# A minibinder for an archaeal ArnR1-like winged helix protein

A tyrosine projecting from a target helix is the landmark of this site, which also includes a phenylalanine, two arginines and a loop bearing a tyrosine and a proline. The target is an archaeal ArnR1-like winged helix-turn-helix domain-containing protein, and the binder is a helical minibinder of 90 residues.

Target sequence: MRERRSKDRIIYEILKICAEGENITRVVYQANTNFTTIRVYMNLLIKNELVEVLQGYPVLYKTTQKGVAMRDQLGALYQELDDLEPP

Starting binder: MSEEQEKLAREMVEIVLEMAKKKDKSDEEMKKFIKEMVEYYMEEYGLKISKDKAIEVLLSLYFLARLKPGNEKFPEKAVERLKELVKEYQ

Predicted starting complex, target first:
């Protein structure tokens, strides 16, 4: 059974996975989710210029510089939150 | 066109091989993923293949690769079988 993740966690993972450009099927597998969910989030990220589509067959999805900035902000936030957890 | 279909077939084989190495999902999760992957490639990339036969080839690859990791012939045979299925469809 797949655990539900918050929207921001899924976005963070996609931005990480796509840093060097990646096939959507590998994104679905690596993010441990399904194609419906990834198609929704990927379209959202592309619309907001956080991910760009690289030509190919199959096409690749690559995190933009704007997307890298968001990835890094989310990562820093998550690190801060992890540091608050008890030992 | 057929070069593009072959590229899709090779990509699916590579992904299944990676999944077999990681062993981080249940058999039911893997069956569902493989089905969804084939359906996605048919719908979004126009992969022209028998869905059920393609799924069977990829599932067989998954389980064989788990039984005998590192066997290079299993992925090659799977690619060749998928190419045959593409040709049969057309």
């Amino acid at each position: 059974m797949r655990e539900r993740r918050s929207k921001d966690r899924i976005i963070y993972e996609i931005l990480k996975i796509c840093a060097e450009g990646e096939n959507i099927t590998r994104v679905v597998y690596q993010a441990n989710t399904n194609f419906t969910t990834i198609r929704v989030y990927m379209n959202l990220l592309i619309k907001n210029e956080l991910v760009e589509v690289l030509q190919g067959y199959p096409v690749l999805y690559k995190t933009t510089q704007k997307g890298v900035a968001m990835r890094d902000q989310l990562g820093a936030l998550y690190q801060e939150l992890d540091d608050l957890e008890p030992p | 066109m057929s070069e593009e279909q072959e590229k899709l077939a090779r990509e699916m084989v590579e992904i299944v091989l990676e999944m077999a190495k990681k062993k981080d999902k249940s058999d039911e999760e893997m069956k569902k993923f493989i089905k969804e992957m084939v359906e996605y490639y048919m719908e979004e990339y126009g992969l022209k293949i028998s869905k059920d036969k393609a799924i069977e080839v990829l599932l067989s690859l998954y389980f064989l690769a788990r039984l005998k990791p590192g066997n290079e012939k299993f992925p090659e045979k799977a690619v060749e079988r998928l190419k045959e299925l593409v040709k049969e469809y057309q």

Every structure and binding verdict here comes from computation, not measurement. Each candidate makes substitutions in the running best, which is initially the starting binder.

## The helical face and its surroundings

What verdict would you give glutamate 36 to histidine plus tyrosine 40 to asparagine for binding the target?

Result: Unfavourable; predicted binding goes down. Both original residues lie against target Phe35, and binder Tyr40 also reaches target Ile24 and Arg39. The candidate cannot be placed reliably on the target. Losing the ring at position 40 may be responsible, but the two effects cannot be separated.

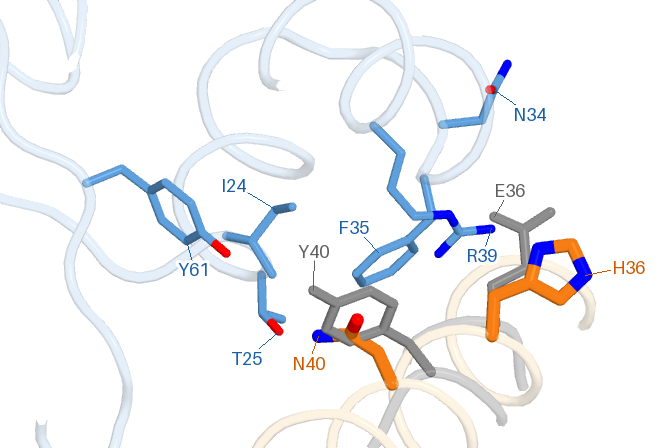
Tyrosine 40 to asparagine and glutamate 36 to histidine, with old side chains gray, new ones orange, and target residues including Ile24, Phe35 and Arg39 blue. Throughout, dashed lines are the polar contacts of just the one model drawn; the text follows the consensus of the predictions, so the two can differ.

Where does leucine 8 to aspartate belong: stronger binder, weaker binder, or no change?

Result: Weaker binder, as predicted. Binder Leu8, on helix 1, rests against target Tyr57 and Pro58, and with aspartate no dependable bound arrangement emerges. A short, charged side chain probably makes a poor partner for these rings.

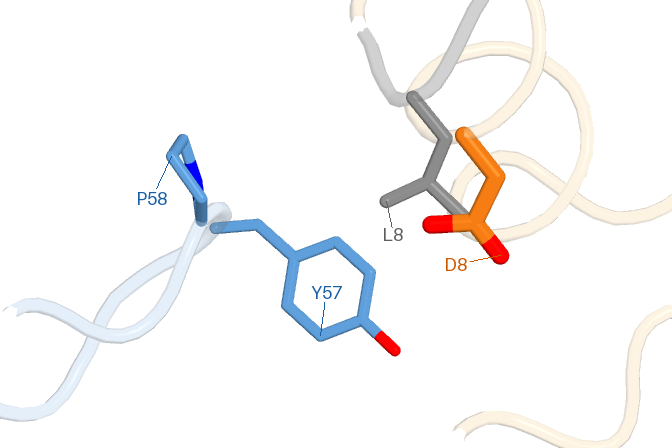
Leucine 8 to aspartate, beside target Tyr57 and Pro58.

How would asparagine 71 to aspartate change the binder's engagement with the target?

Result: It leaves predicted engagement about the same. Neither side chain at this binder loop position keeps contact with the target. The starting binder remains the running best.

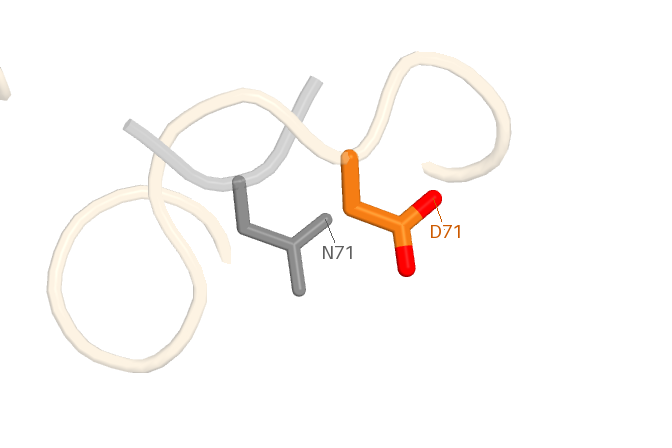
Asparagine 71 to aspartate, with no target residue close enough to draw.

## Around target Tyr29 and Phe35

What verdict would you give isoleucine 15 to leucine?

Result: Very favourable; predicted binding rises sharply, and this becomes the running best. On helix 1, binder Ile15 touches target Thr25 and Arg26; leucine keeps both and adds target Tyr29. Branching farther from the backbone probably lets the same nonpolar bulk fit better.

Elsewhere, binder Asp24 settles against target Tyr29, and binder Tyr40 gains a contact with target Thr25 as binder Phe33 loses one. Binder Glu14 gives up its salt bridge to target Arg26.

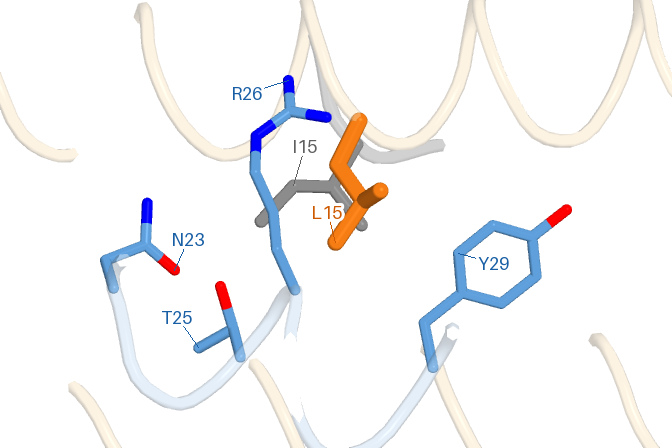
Isoleucine 15 to leucine, among target Asn23, Thr25, Arg26 and Tyr29.

Does phenylalanine 33 to valine give a stronger binder, a weaker binder, or no change?

Result: A far weaker binder is predicted. From helix 2, binder Phe33 spans target Val28, Tyr29 and Phe35. The valine candidate has no trustworthy placement, plausibly because so small a side chain cannot cover this nonpolar patch.

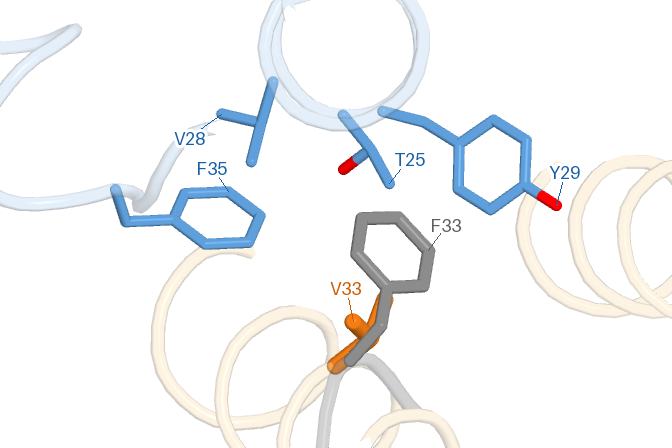
Phenylalanine 33 to valine, facing target Thr25, Val28, Tyr29 and Phe35.

How would glutamine 5 to glutamate plus glutamate 36 to glutamine change engagement?

Result: The pair strengthens predicted engagement and joins the running best. Binder position 5 has no lasting target contact, while position 36 leans on target Phe35 before and after. A neutral amide may suit that ring better than a carboxylate, although neither substitution is tested alone.

Binder Tyr45 gains contact with target Val59 but loses a backbone hydrogen bond to target Tyr57. Binder Tyr40 leaves target Arg39, and binder Tyr41 loses its hydrogen bond to target Thr25.

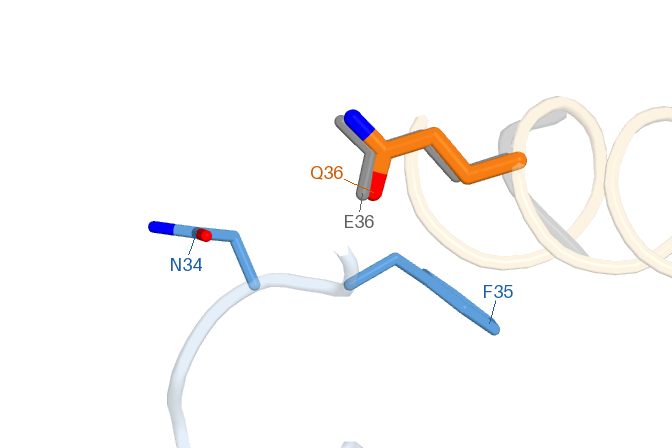
Glutamate 36 to glutamine, near target Asn34 and Phe35.

What verdict would you give glutamate 14 to aspartate, tyrosine 40 to histidine and tyrosine 89 to serine together?

Result: Favourable; computed binding goes up, and all three carry forward. Binder His40 keeps the tyrosine's contacts with target Ile24, Thr25 and Phe35 and adds a hydrogen bond to target Arg39. Binder position 14 only grazes target Arg26 either way, and position 89 has no regular partner on the target, so histidine is the likeliest contributor, though unproven.

The gain comes despite binder Glu44 losing its salt bridge to target Arg39 and binder Glu18 slipping off target Tyr29.

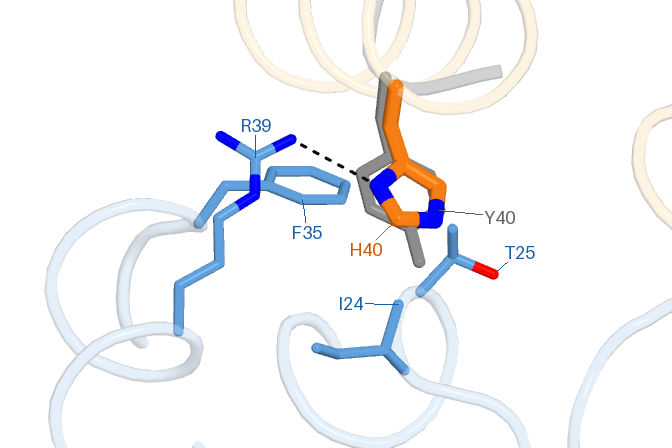
Tyrosine 40 to histidine, with target Ile24, Thr25, Phe35 and Arg39.

Which bin fits leucine 15 to phenylalanine, lysine 25 to alanine and tyrosine 41 to histidine together: stronger, weaker, or no change?

Result: Much weaker, by prediction. Binder Phe15 retains leucine's partners, but Ala25 loses the lysine's contact with target Tyr29 and hydrogen bond to target Asn32. Binder His41 merely brushes target Thr25, where tyrosine sat firmly.

Binder Asp24 stops resting against target Tyr29 and binder His40 leaves target Thr25, although binder Phe33 and Met37 pick up target Thr25 and Phe35 respectively. Any of the three substitutions could contribute to the drop.

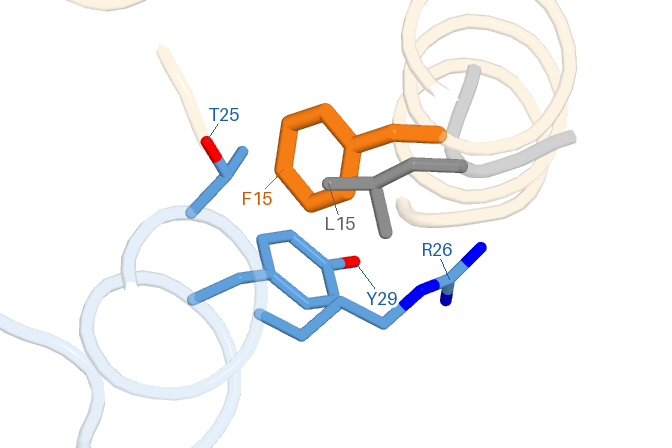
Leucine 15 to phenylalanine, against target Thr25, Arg26 and Tyr29.

## The rim and the supporting helices

How would isoleucine 55 to valine plus phenylalanine 63 to isoleucine change engagement?

Result: They weaken modelled engagement. Both positions lie on binder helix 3, without persistent target contact before or after, so the contacts do not explain this result.

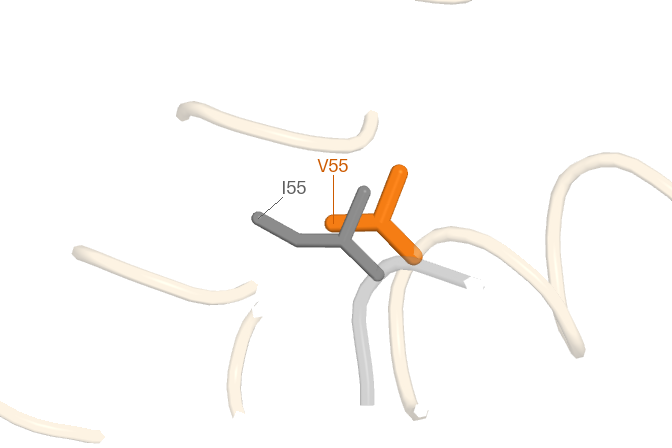
Isoleucine 55 to valine, with no target residue in drawing range.

What verdict would you give glutamate 18 to threonine plus isoleucine 55 to valine?

Result: Neutral; predicted binding is essentially flat. On helix 1, binder Glu18 forms a salt bridge with target Arg26, whereas threonine only skims target Arg26 and Tyr29. Binder position 55 stays out of contact. The bridge appears dispensable here, but the pair is not kept.

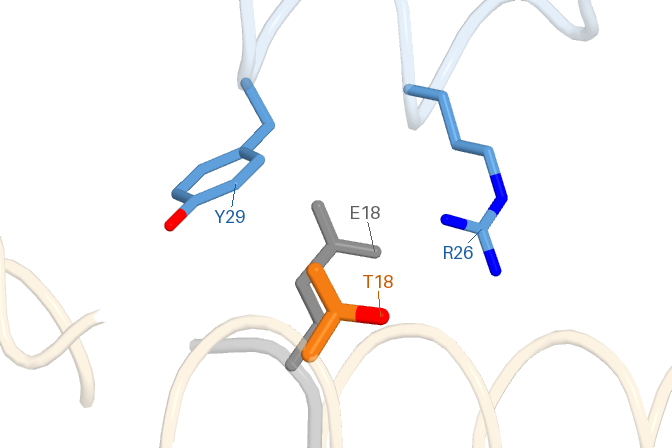
Glutamate 18 to threonine, beside target Arg26 and Tyr29.

Where does glutamate 4 to lysine plus lysine 25 to glycine belong: stronger, weaker, or no change?

Result: A weaker binder is expected. Binder position 4 touches target Tyr57 with either charge. In the binder's loop, Gly25 loses the lysine's hold on target Tyr29 and Asn32, and neighbouring Asp24 loses both its hydrogen bond and its close fit to that tyrosine. This points toward the loop without clearing position 4.

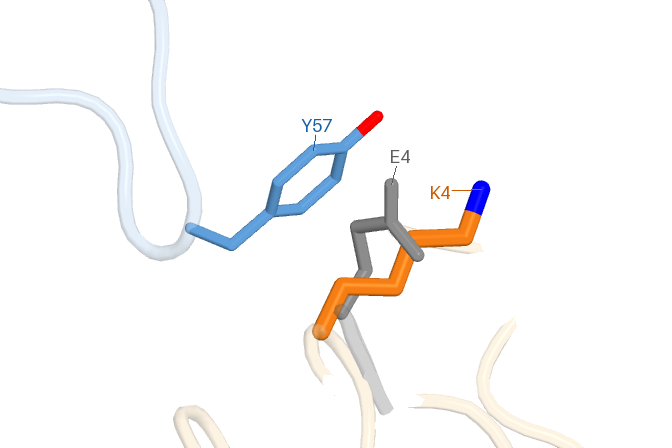
Glutamate 4 to lysine, next to target Tyr57.

How would leucine 17 to alanine change engagement?

Result: It leaves computed engagement roughly unchanged and is not adopted. Although on binder helix 1, this position makes no sustained target contact with either side chain.

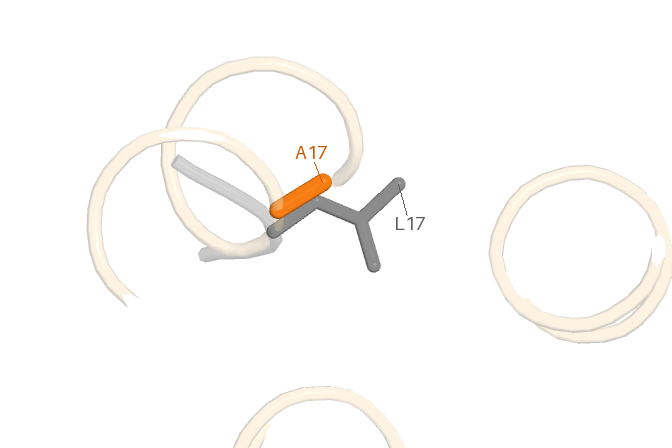
Leucine 17 to alanine, with no target residue near enough to show.

What verdict would you give leucine 17 to alanine, lysine 35 to arginine and isoleucine 55 to valine together?

Result: Neutral; predicted binding holds about level, and the running best stands. These positions, on binder helices 1, 2 and 3, lack stable target contacts in either form.

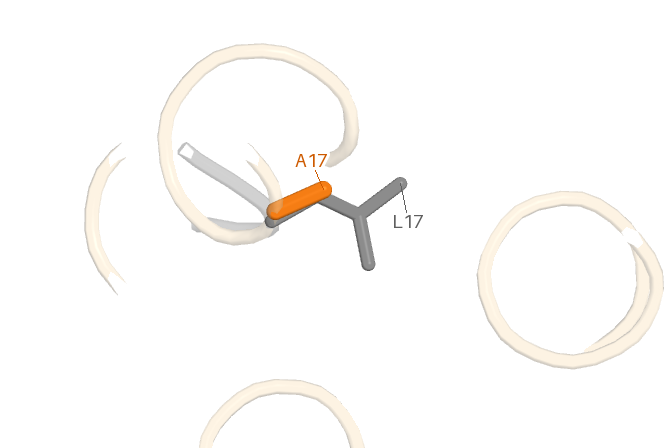
Leucine 17 to alanine, shown without any nearby target residue.

Does lysine 77 to isoleucine give a stronger binder, a weaker binder, or no change?

Result: No real change is predicted, and lysine stays. This position on binder helix 4 does not hold the target with either residue, which probably explains why losing its charge matters little.

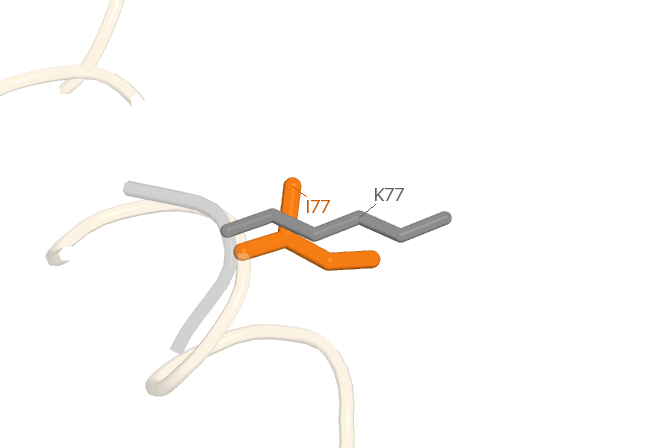
Lysine 77 to isoleucine, with the target too distant to draw.

How would isoleucine 55 to valine plus lysine 83 to isoleucine change engagement?

Result: Modelled engagement stays much the same, and neither is kept. Neither binder position meets the target consistently, before or after. Since Val55 appears in three neutral candidates, phenylalanine 63 to isoleucine is the likelier cause of the earlier helix 3 setback.

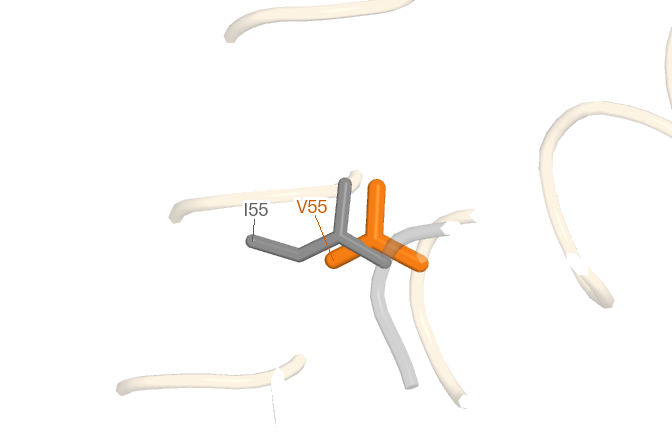
Isoleucine 55 to valine, with no target residue close by.

What verdict would you give glutamate 4 to phenylalanine plus glutamine 36 to leucine?

Result: Very unfavourable; predicted binding falls steeply. Binder Glu4 and Gln36 lie against target Tyr57 and Phe35 respectively, and their replacements yield no reliable complex. Adding nonpolar surface beside aromatic rings evidently guarantees nothing, though which substitution does the damage is unresolved.

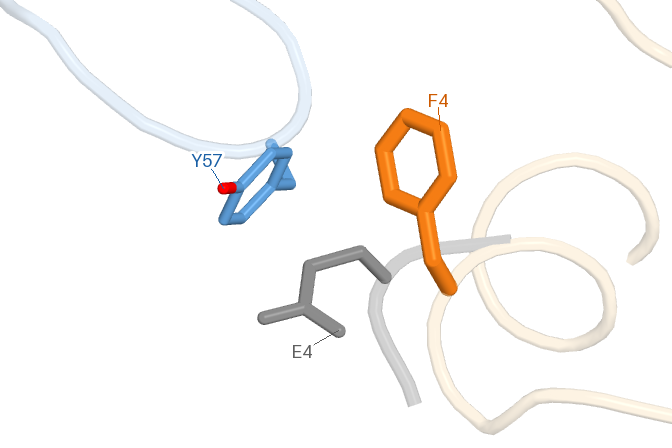
Glutamate 4 to phenylalanine, next to target Tyr57.

## The whole interface

The best design overall is predicted to bind far better than the start. It carries glutamine 5 to glutamate, glutamate 14 to aspartate, isoleucine 15 to leucine, glutamate 36 to glutamine, tyrosine 40 to histidine and tyrosine 89 to serine.

Final binder: MSEEEEKLAREMVDLVLEMAKKKDKSDEEMKKFIKQMVEHYMEEYGLKISKDKAIEVLLSLYFLARLKPGNEKFPEKAVERLKELVKESQ

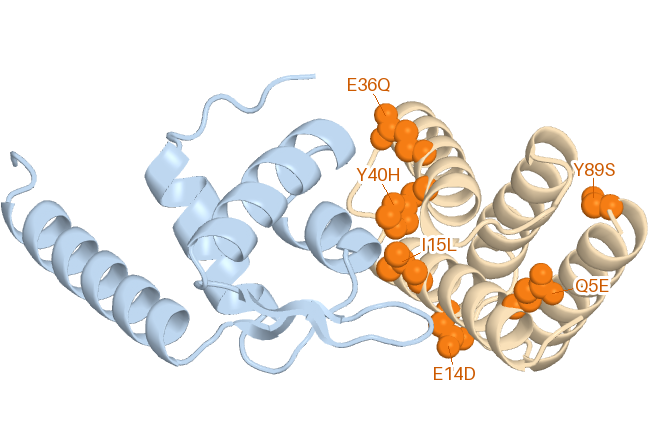
The final complex, with the target pale blue, the binder pale orange and side chains that differ from the start as orange spheres.

The predictions favour three nonpolar anchors on the binder, each supported by a single substitution: Leu8 against target Tyr57 and Pro58, Leu15 against target Thr25, Arg26 and Tyr29, and Phe33 across target Val28, Tyr29 and Phe35.

Less certainly, they favour neutral, polar Gln36 beside target Phe35, a ring such as His40 that can hydrogen bond to target Arg39, and a binder loop whose Asp24 and Lys25 hold target Tyr29. Binder Glu11, paired with target Asn23 and Arg26, and binder Tyr45, on the target's Tyr57 loop, also belong to the interface but are never varied.

The predictions argue against aspartate at binder position 8 and valine at 33. Combined substitutions also suggest caution about shortening binder Lys25, replacing binder Phe63, or making positions 4 and 36 hydrophobic together.